Antibody Fv variants against a Rha family transcriptional regulator

The target is a Rha family transcriptional regulator: MSTDISIRVPKEMATPAEFAEWEGISRGSVYQKIHHGRLAKYMVKKDKNKGRVSLRYLMYKADQVRESLGHSNFRIIVGQ

The starting Fv, with VH and VL each numbered sequentially, is: VH: QITLKESGPTLVKPTQTLTLTCTFSGFSGDSLTIVFSWIRQPPGKALEWLASIFFEDFKAYNPSLKSRLTVTKDTSKNQVVLTMTNMDPVDTATYYCARSDGPSSSYWGQGTLVTVSS VL: DIQMTQSPSSLSTSVGDRVTITCRASQDVDDWLAWYQQKPGKAPKLLIYDASNLASGVASRFSGSGSGTDFTFTISSLQPEDVATYFCQQSYSDHNTFGQGTKLEIK

The predicted pose of the binder on its target:
């Protein structure tokens, strides 16, 4: 029988600072992950001319949960 | 070709503030994986990381020196600047600037020897 | 803070010999470890990144392995031009610490 698994994320997108806060790691660790290319899949530039970075946090958590569970039978809830 | 060169004073008196400028060339455009770093090496001793400046101007500092260090970047001038306050004779070292574009590349300046003495 | 401990601190060996240098991290640093070569009077040169990947233009006799806390750097057959000091560096934390270095000489 299927089990209802729901994972809550604060927002679909995260700045590096928000990612750090929600993952419980330092901001420096997030920039090191970016430097090492470990977040490349989730990175989106919001403003071509300014080079600002936004991370697809919902996608990141979905991949993380899928890897941990070994299946995709869950959903992500945004916000409260 | 990518080049980096450190410039600034070679002799500093104790308690003075050191300002070093790294001038770079041979690349344009920003990459999300670019990091500029300052590293020093006392004569005959190990390399010591001082500070890095990441994409979006995020800065990280050696925690034992953090209160004395400031790093800034001005891409319009092709410069990264290190300021280190309250210099002491133990700070005598060769100071390097370096640029990495992801973990697979690392370019270093030739270094500049800074001597701190009365 | 993450401390990097290299062993040995110095090594003297013959041309053609296999050289092994180790680096131990005080905490798990994933595979985010680099190996640098520094010749007297020169800036360090990157040889190995992410523990095991050869940097561009680096000779294939150089290699690295390990993850977590224990890392190994190897020169499969020592050449005269490999006389240098070798450093490991972690970039896992904000504190980018270097090992204390290993001085390599030819006897």
């Amino acid at each position: 029988m299927s089990t209802d698994i729901s994972i809550r994320v604060p927002k679909e997108m995260a700045t590096p600072a928000e990612f750090a806060e929600w993952e419980g790691i330092s901001r420096g660790s997030v920039y090191q992950k970016i430097h090492h290319g470990r977040l490349a899949k989730y990175m989106v530039k919001k403003d071509k001319n300014k080079g600002r970075v936004s991370l697809r946090y919902l996608m990141y958590k979905a991949d993380q949960v899928r890897e941990s569970l070994g299946h995709s039978n869950f959903r992500i809830i945004v916000g409260q | 070709q990518i080049t980096l060169k450190e410039s600034g004073p070679t002799l500093v008196k104790p308690t003075q503030t050191l300002t070093l400028t790294c001038t770079f060339s041979g690349f344009s455009g920003d990459s999300l994986t670019i990091v500029f770093s300052w590293i020093r090496q006392p004569p005959g001793k190990a390399l010591e990381w001082l500070a890095s400046i990441f994409f979006e101007d995020f800065k990280a500092y050696n925690p034992s020196l953090k209160s004395r260090l400031t790093v800034t970047k001005d891409t319009s001038k092709n410069q990264v600047v290190l300021t280190m306050t309250n210099m002491d004779p133990v700070d005598t070292a060769t100071y390097y600037c370096a640029r990495s574009d992801g973990p697979s590349s690392s370019y270093w300046g030739q270094g500049t020897l800074v001597t701190v003495s009365s | 803070d993450i401390q990097m401990t290299q062993s040995p601190s110095s090594l003297s060996t013959s041309v053609g010999d296999r050289v092994t240098i180790t680096c131990r991290a005080s905490q798990d640093v994933d595979d985010w470890l680099a190996w640098y070569q520094q010749k007297p009077g020169k800036a360090p040169k990157l040889l190995i990144y992410d523990a095991s990947n050869l940097a561009s233009g680096v000779a294939s006799r150089f290699s690295g392995s390990g993850s977590g806390t224990d890392f190994t750097f190897t020169i499969s057959s020592l050449q005269p031009e490999d006389v240098a000091t070798y450093f490991c560096q972690q970039s896992y934390s904000d504190h980018n610490t270097f090992g204390q270095g290993t001085k390599l000489e030819i006897k």

All structures and outcomes here are computed predictions, and none has been tested by experiment.

1. VH E56W is predicted to weaken binding to the target. In the starting design, VH Glu56 in CDR-H2 hydrogen-bonds to target Tyr31 and to the backbone of target Val53. Tryptophan cannot be placed with confidence, so its contacts are uncertain, but it has no carboxylate to accept these bonds, which probably explains the loss. The starting sequence remains the working design.

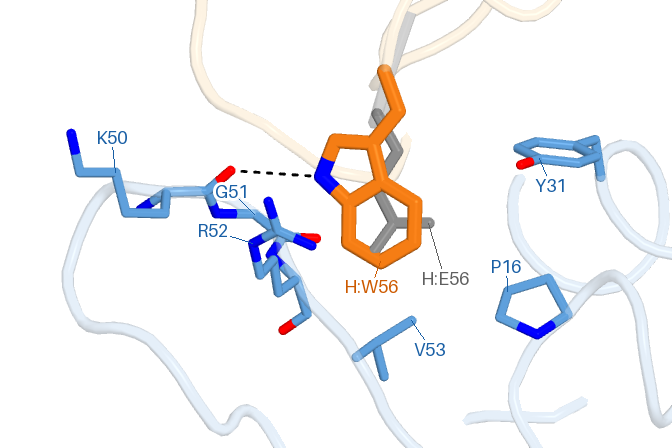
VH E56W is shown near target Tyr31, Arg52 and Val53, with the old side chain in gray, the new one in orange and target residues in blue. Here and below, any dashes link polar atoms that lie close in one sampled model; a bond that most other predictions lack is treated as absent in the text.

2. Following VH F55V, the binder is expected to hold the target much more tightly. The phenylalanine in CDR-H2 rests against target Val53, whereas valine keeps that contact and also meets target Tyr31 and Gly51. Next door, VH Glu56 gains packing against target Pro16, Tyr31 and Arg52. A compact hydrophobic side chain seems to let the loop settle closer than the bulky ring allows. The replacement enters the working design.

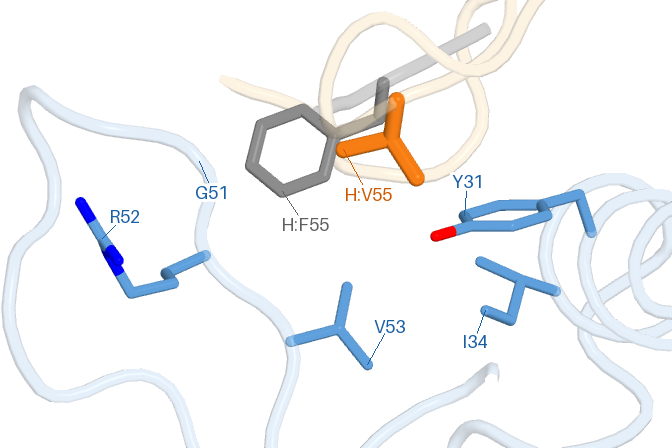
VH F55V is shown with target Tyr31, Ile34, Gly51, Arg52 and Val53.

3. The variant with VH F54L and VL S91M is predicted to bind far more loosely than the working design. In CDR-H2, leucine still lies against target Tyr31 and Gln32, as phenylalanine does, but VH Val55 loses target Val53. In CDR-L3, the serine's hydrogen bonds to target Gln32 and His36 give way to a methionine that only grazes these residues and target His35. Either the missing ring or the lost polar bonds could be responsible, and neither replacement is kept.

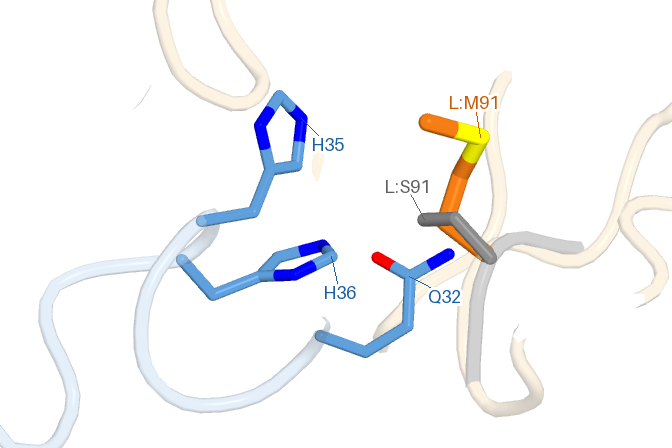
VL S91M is shown with target Gln32, His35 and His36.

4. VH E56D with VL W32Y is expected to be roughly neutral for binding. Aspartate preserves the hydrogen bonds to target Tyr31 and the Val53 backbone, though it no longer reaches target Pro16. In CDR-L1, tyrosine covers target Gln32, His36 and Arg38 as tryptophan does, but misses Lys33. VL Asn96 gains a hydrogen bond to target Gln32, while VL Ser91 loses its backbone bond to that residue and VL Asp30 its salt bridge to target Arg38. Retaining an acid and an aromatic ring plausibly preserves what matters most. The working design stays as it is.

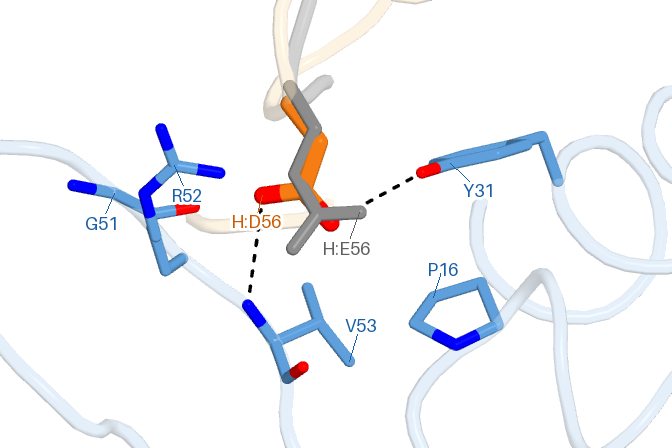
VH E56D is shown with target Pro16, Tyr31, Arg52 and Val53.

5. VL N96H weakens predicted binding. The asparagine in CDR-L3 makes only glancing contact with target Gln32, whereas histidine both lies against it and hydrogen-bonds to it. These contacts do not explain the result, and they show that an added hydrogen bond need not improve a design. The working design keeps asparagine.

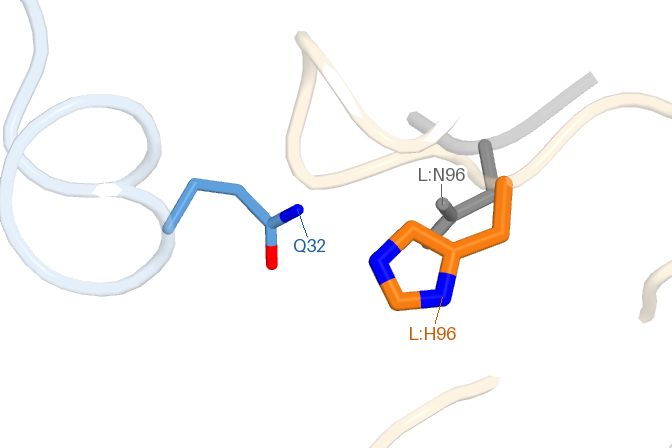
VL N96H is shown with target Gln32.

6. With VH F58V, the binder is predicted to hold the target much less tightly. The CDR-H2 phenylalanine spreads across target Arg27, Gly28 and Tyr31, and valine loses the glycine contact. VH Val55 also slips off target Val53, and VH Glu56 loses its packing against target Pro16 and Tyr31, although VL Asp94 gains a hydrogen bond to target Ser26. Glycine leaves an open patch on a helix, which a broad ring probably covers better than a short, branched side chain. The variant is set aside.

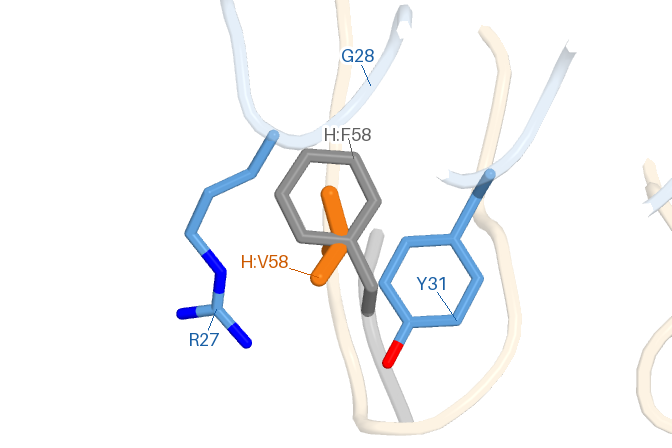
VH F58V is shown with target Arg27, Gly28 and Tyr31.

7. The VL S52T variant is computed to bind about on par with the working design. Neither serine nor threonine at this CDR-L2 position makes lasting contact with the target, so the extra methyl group presumably has nothing to act on. Serine stays.

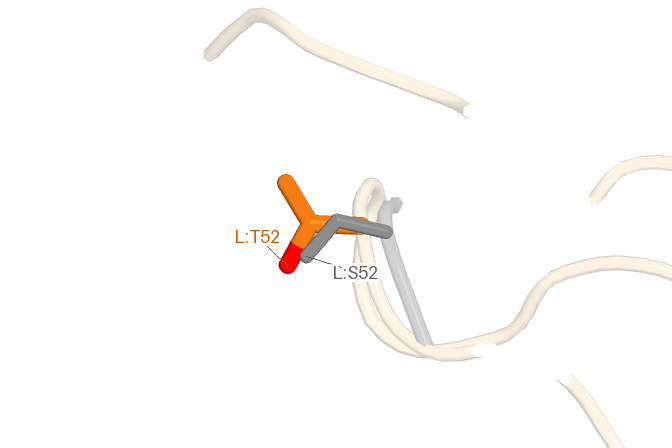
VL S52T is shown with no target residue close enough to draw.

8. Relative to the working design, VL S91N is predicted to be about neutral for binding. Asparagine retains the serine's backbone hydrogen bond to target Gln32 but gives up its bonds to target His36, and the salt bridge between VL Asp30 and target Arg38 disappears. These interactions appear dispensable, perhaps because other VL residues engage the same target side chains. The replacement is not carried forward.

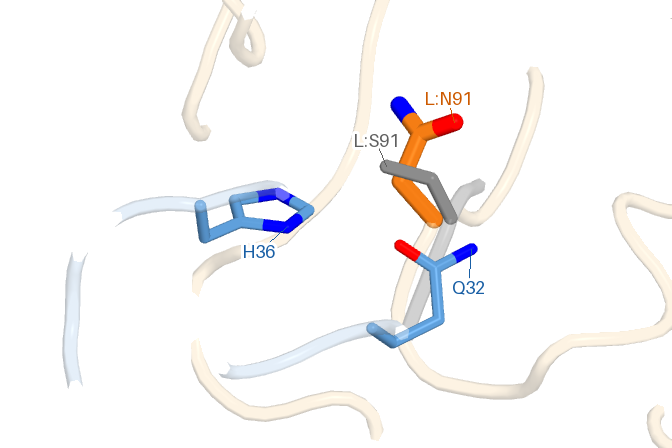
VL S91N is shown with target Gln32 and His36.

9. VH A60L strengthens predicted binding. Alanine at this CDR-H2 position has no stable contact with the target, while the longer leucine just reaches target Gly28 and Gln32. Elsewhere, VH Thr33 now rests against target Ile34, and VL Asp94 hydrogen-bonds to target Ser26 and the backbone of Ser29. Because the leucine's own contacts are light, it may help by filling a gap and adjusting how both chains sit on the helix. It joins VH F55V in the working design.

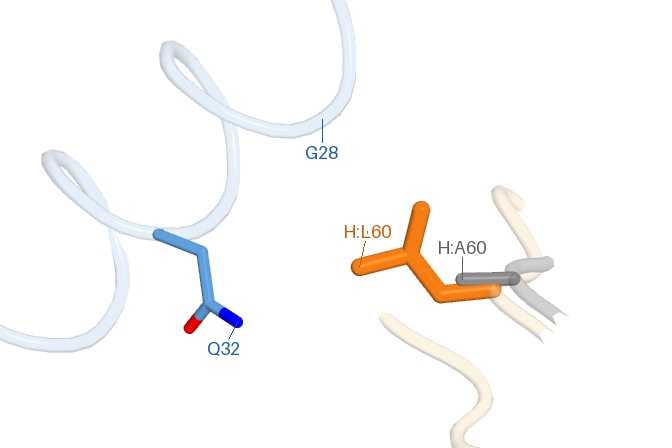
VH A60L is shown with target Gly28 and Gln32.

10. Following VH E56W in this updated background, the binder is expected to bind far less tightly. Here the glutamate forms a salt bridge with target Arg52 as well as hydrogen bonds to target Tyr31 and the Val53 backbone. Tryptophan lies along target Gly51, Arg52 and Val53 and bonds to the Gly51 backbone, but forfeits the glutamate's polar interactions. VH Thr33 also loses target Ile34, and VH Val55 loses target Val53. Bulk seems a poor substitute for a well-placed carboxylate, and glutamate is retained.

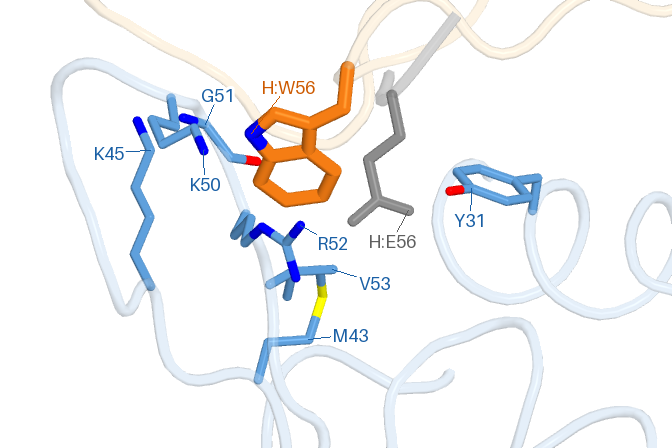
VH E56W is shown with target Tyr31, Met43, Gly51, Arg52 and Val53.

11. The VH F54G variant is modelled as a looser binder than the working design. Removing the ring ends its packing against target Tyr31 and Gln32, leaving a glycine that merely brushes target His35. Hydrogen bonds are also lost from VH Thr33 to target His35, VL Asp50 to target His36 and VL Asp94 to target Ser29. New contacts of VH Leu60 with target Gln32 and VL Ser91 with target His36 do not compensate. Lost hydrophobic surface and a more flexible loop are both plausible causes. Phenylalanine stays.

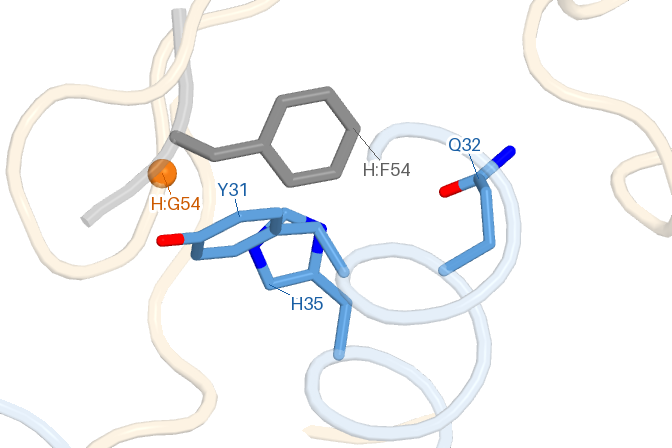
VH F54G is shown with target Tyr31, Gln32 and His35.

12. VL Y92K/N96H is predicted to benefit binding. In CDR-L3, VL Tyr92 skims target Gln32, whereas lysine skims target Ser29. VL Asn96 hydrogen-bonds to target Gln32 in this background, and histidine keeps only a light contact. VL Ser91 trades its backbone bond to target Gln32 and a bond to His36 for packing and a different hydrogen bond at Gln32. VH Phe54 gains target His35, while VH Thr33 loses target Ile34. These shifts offer no clear explanation. VL N96H alone is unfavorable in variant 5, but that design lacks VH Leu60, so neither replacement can take sole credit. Both enter the working design.

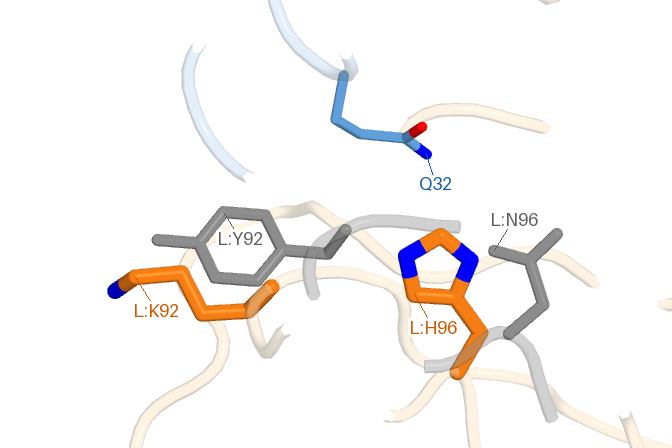
VL Y92K/N96H is shown with target Gln32.

13. VH F58I/S100Q is computed to weaken binding. Isoleucine keeps the phenylalanine's contact with target Tyr31 but loses target Arg27 and Gly28. In CDR-H3, glutamine is as marginal a partner for target His35 as serine is. VH Leu32 also parts from target Gly51, and VL Ser91 loses its packing against target Gln32. The resemblance to variant 6 points to the missing ring, although a cost from the glutamine cannot be excluded. Neither replacement is adopted.

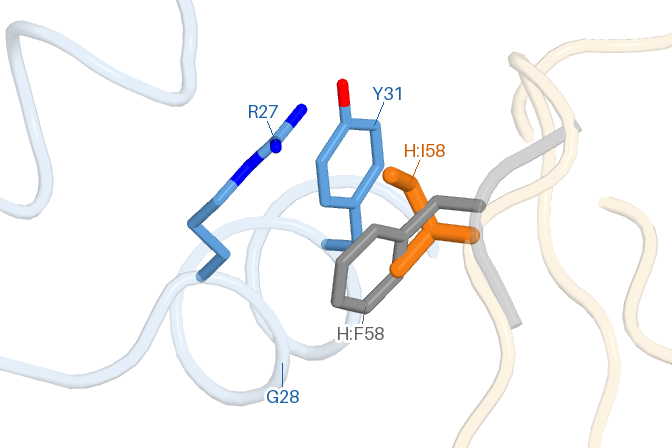
VH F58I is shown with target Arg27, Gly28 and Tyr31.

14. After VL D50E/H96N, the binder is expected to bind less tightly. VL Asp50 in CDR-L2 hydrogen-bonds to target His36 and forms a salt bridge with target Arg38, whereas glutamate makes only faint contact with His36. At VL position 96, both side chains graze target Gln32. VL Ser91 returns to its earlier bonding pattern, the VL Ser93 backbone bonds to target Gln32, and VH Phe54 loses target His35. Glutamate's extra methylene may put the charge out of position, but its effect cannot be separated from the return to asparagine. The working design is unchanged.

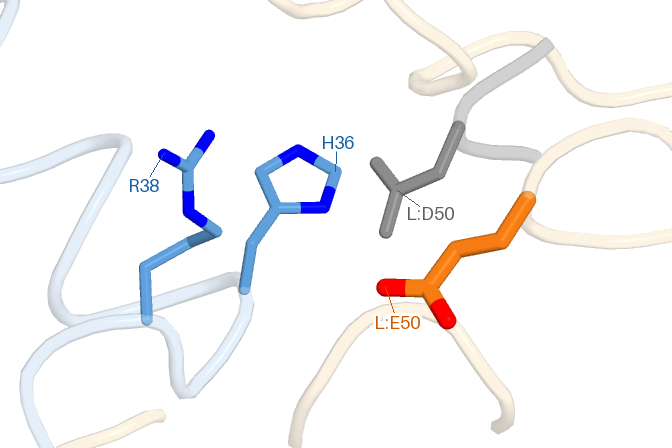
VL D50E is shown with target His36 and Arg38.

15. The VH E56S variant is predicted to bind more loosely than the working design. Glutamate lies against target Tyr31, Arg52 and Val53 and hydrogen-bonds to Tyr31 and the Val53 backbone, while serine scarcely reaches target Tyr31 and Gly51. VH Phe54 also loses target Gln32 and His35, and VH Val55 loses target Tyr31. A short, neutral hydroxyl side chain apparently cannot anchor the loop as a carboxylate does. Glutamate is kept.

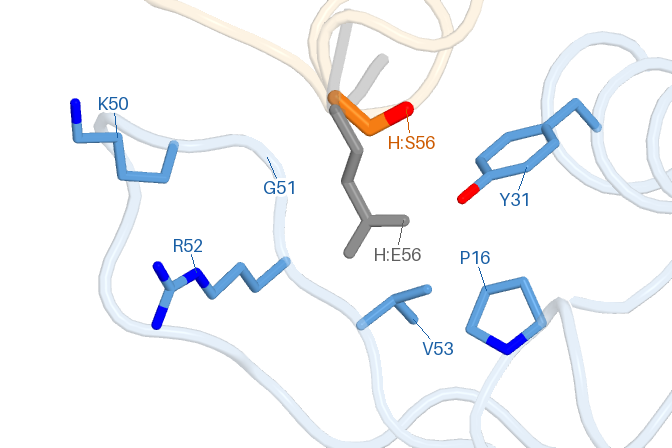
VH E56S is shown with target Tyr31, Gly51, Arg52 and Val53.

The best design overall carries VH F55V/A60L and VL Y92K/N96H. Its interface is modelled with confidence, and it is predicted to bind far better than the starting Fv.

Its sequence is: VH: QITLKESGPTLVKPTQTLTLTCTFSGFSGDSLTIVFSWIRQPPGKALEWLASIFVEDFKLYNPSLKSRLTVTKDTSKNQVVLTMTNMDPVDTATYYCARSDGPSSSYWGQGTLVTVSS VL: DIQMTQSPSSLSTSVGDRVTITCRASQDVDDWLAWYQQKPGKAPKLLIYDASNLASGVASRFSGSGSGTDFTFTISSLQPEDVATYFCQQSKSDHHTFGQGTKLEIK

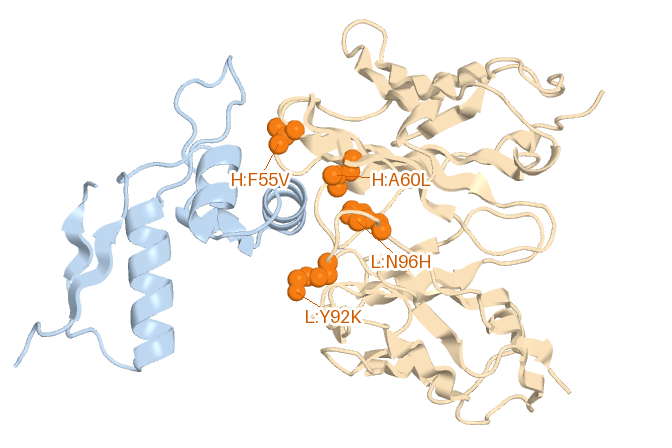
The whole final complex is shown with the target in pale blue, the binder in pale orange and the side chains that differ from the start as orange spheres.

The predictions favor a binder whose CDR-H2 fits closely against both the target helix around Tyr31 and the target loop from Gly51 to Val53. They favor phenylalanine at VH 54 and VH 58, a compact valine at VH 55, an acid at VH 56 and leucine over alanine at VH 60. The valine gives the largest predicted gain. The acid is glutamate in the best design, with aspartate tolerated alongside VL W32Y.

Further along the helix, the favored design holds target His35 with VH Thr33 and Val35, and target His36 with VH Pro103. An aromatic ring at VL 32 covers target His36 and Arg38, while aspartates at VL 31 and VL 50 pair with the arginine. Near target Gln32, the predictions accept a small polar residue at VL 91, and they support VL Lys92 and His96 as a pair.

The predictions argue against a bulky ring at VH 55, tryptophan or serine at VH 56, glycine at VH 54 and short, branched side chains at VH 58. Leucine at VH 54, methionine at VL 91 and glutamate at VL 50 are also suspect, though each is seen only together with another replacement.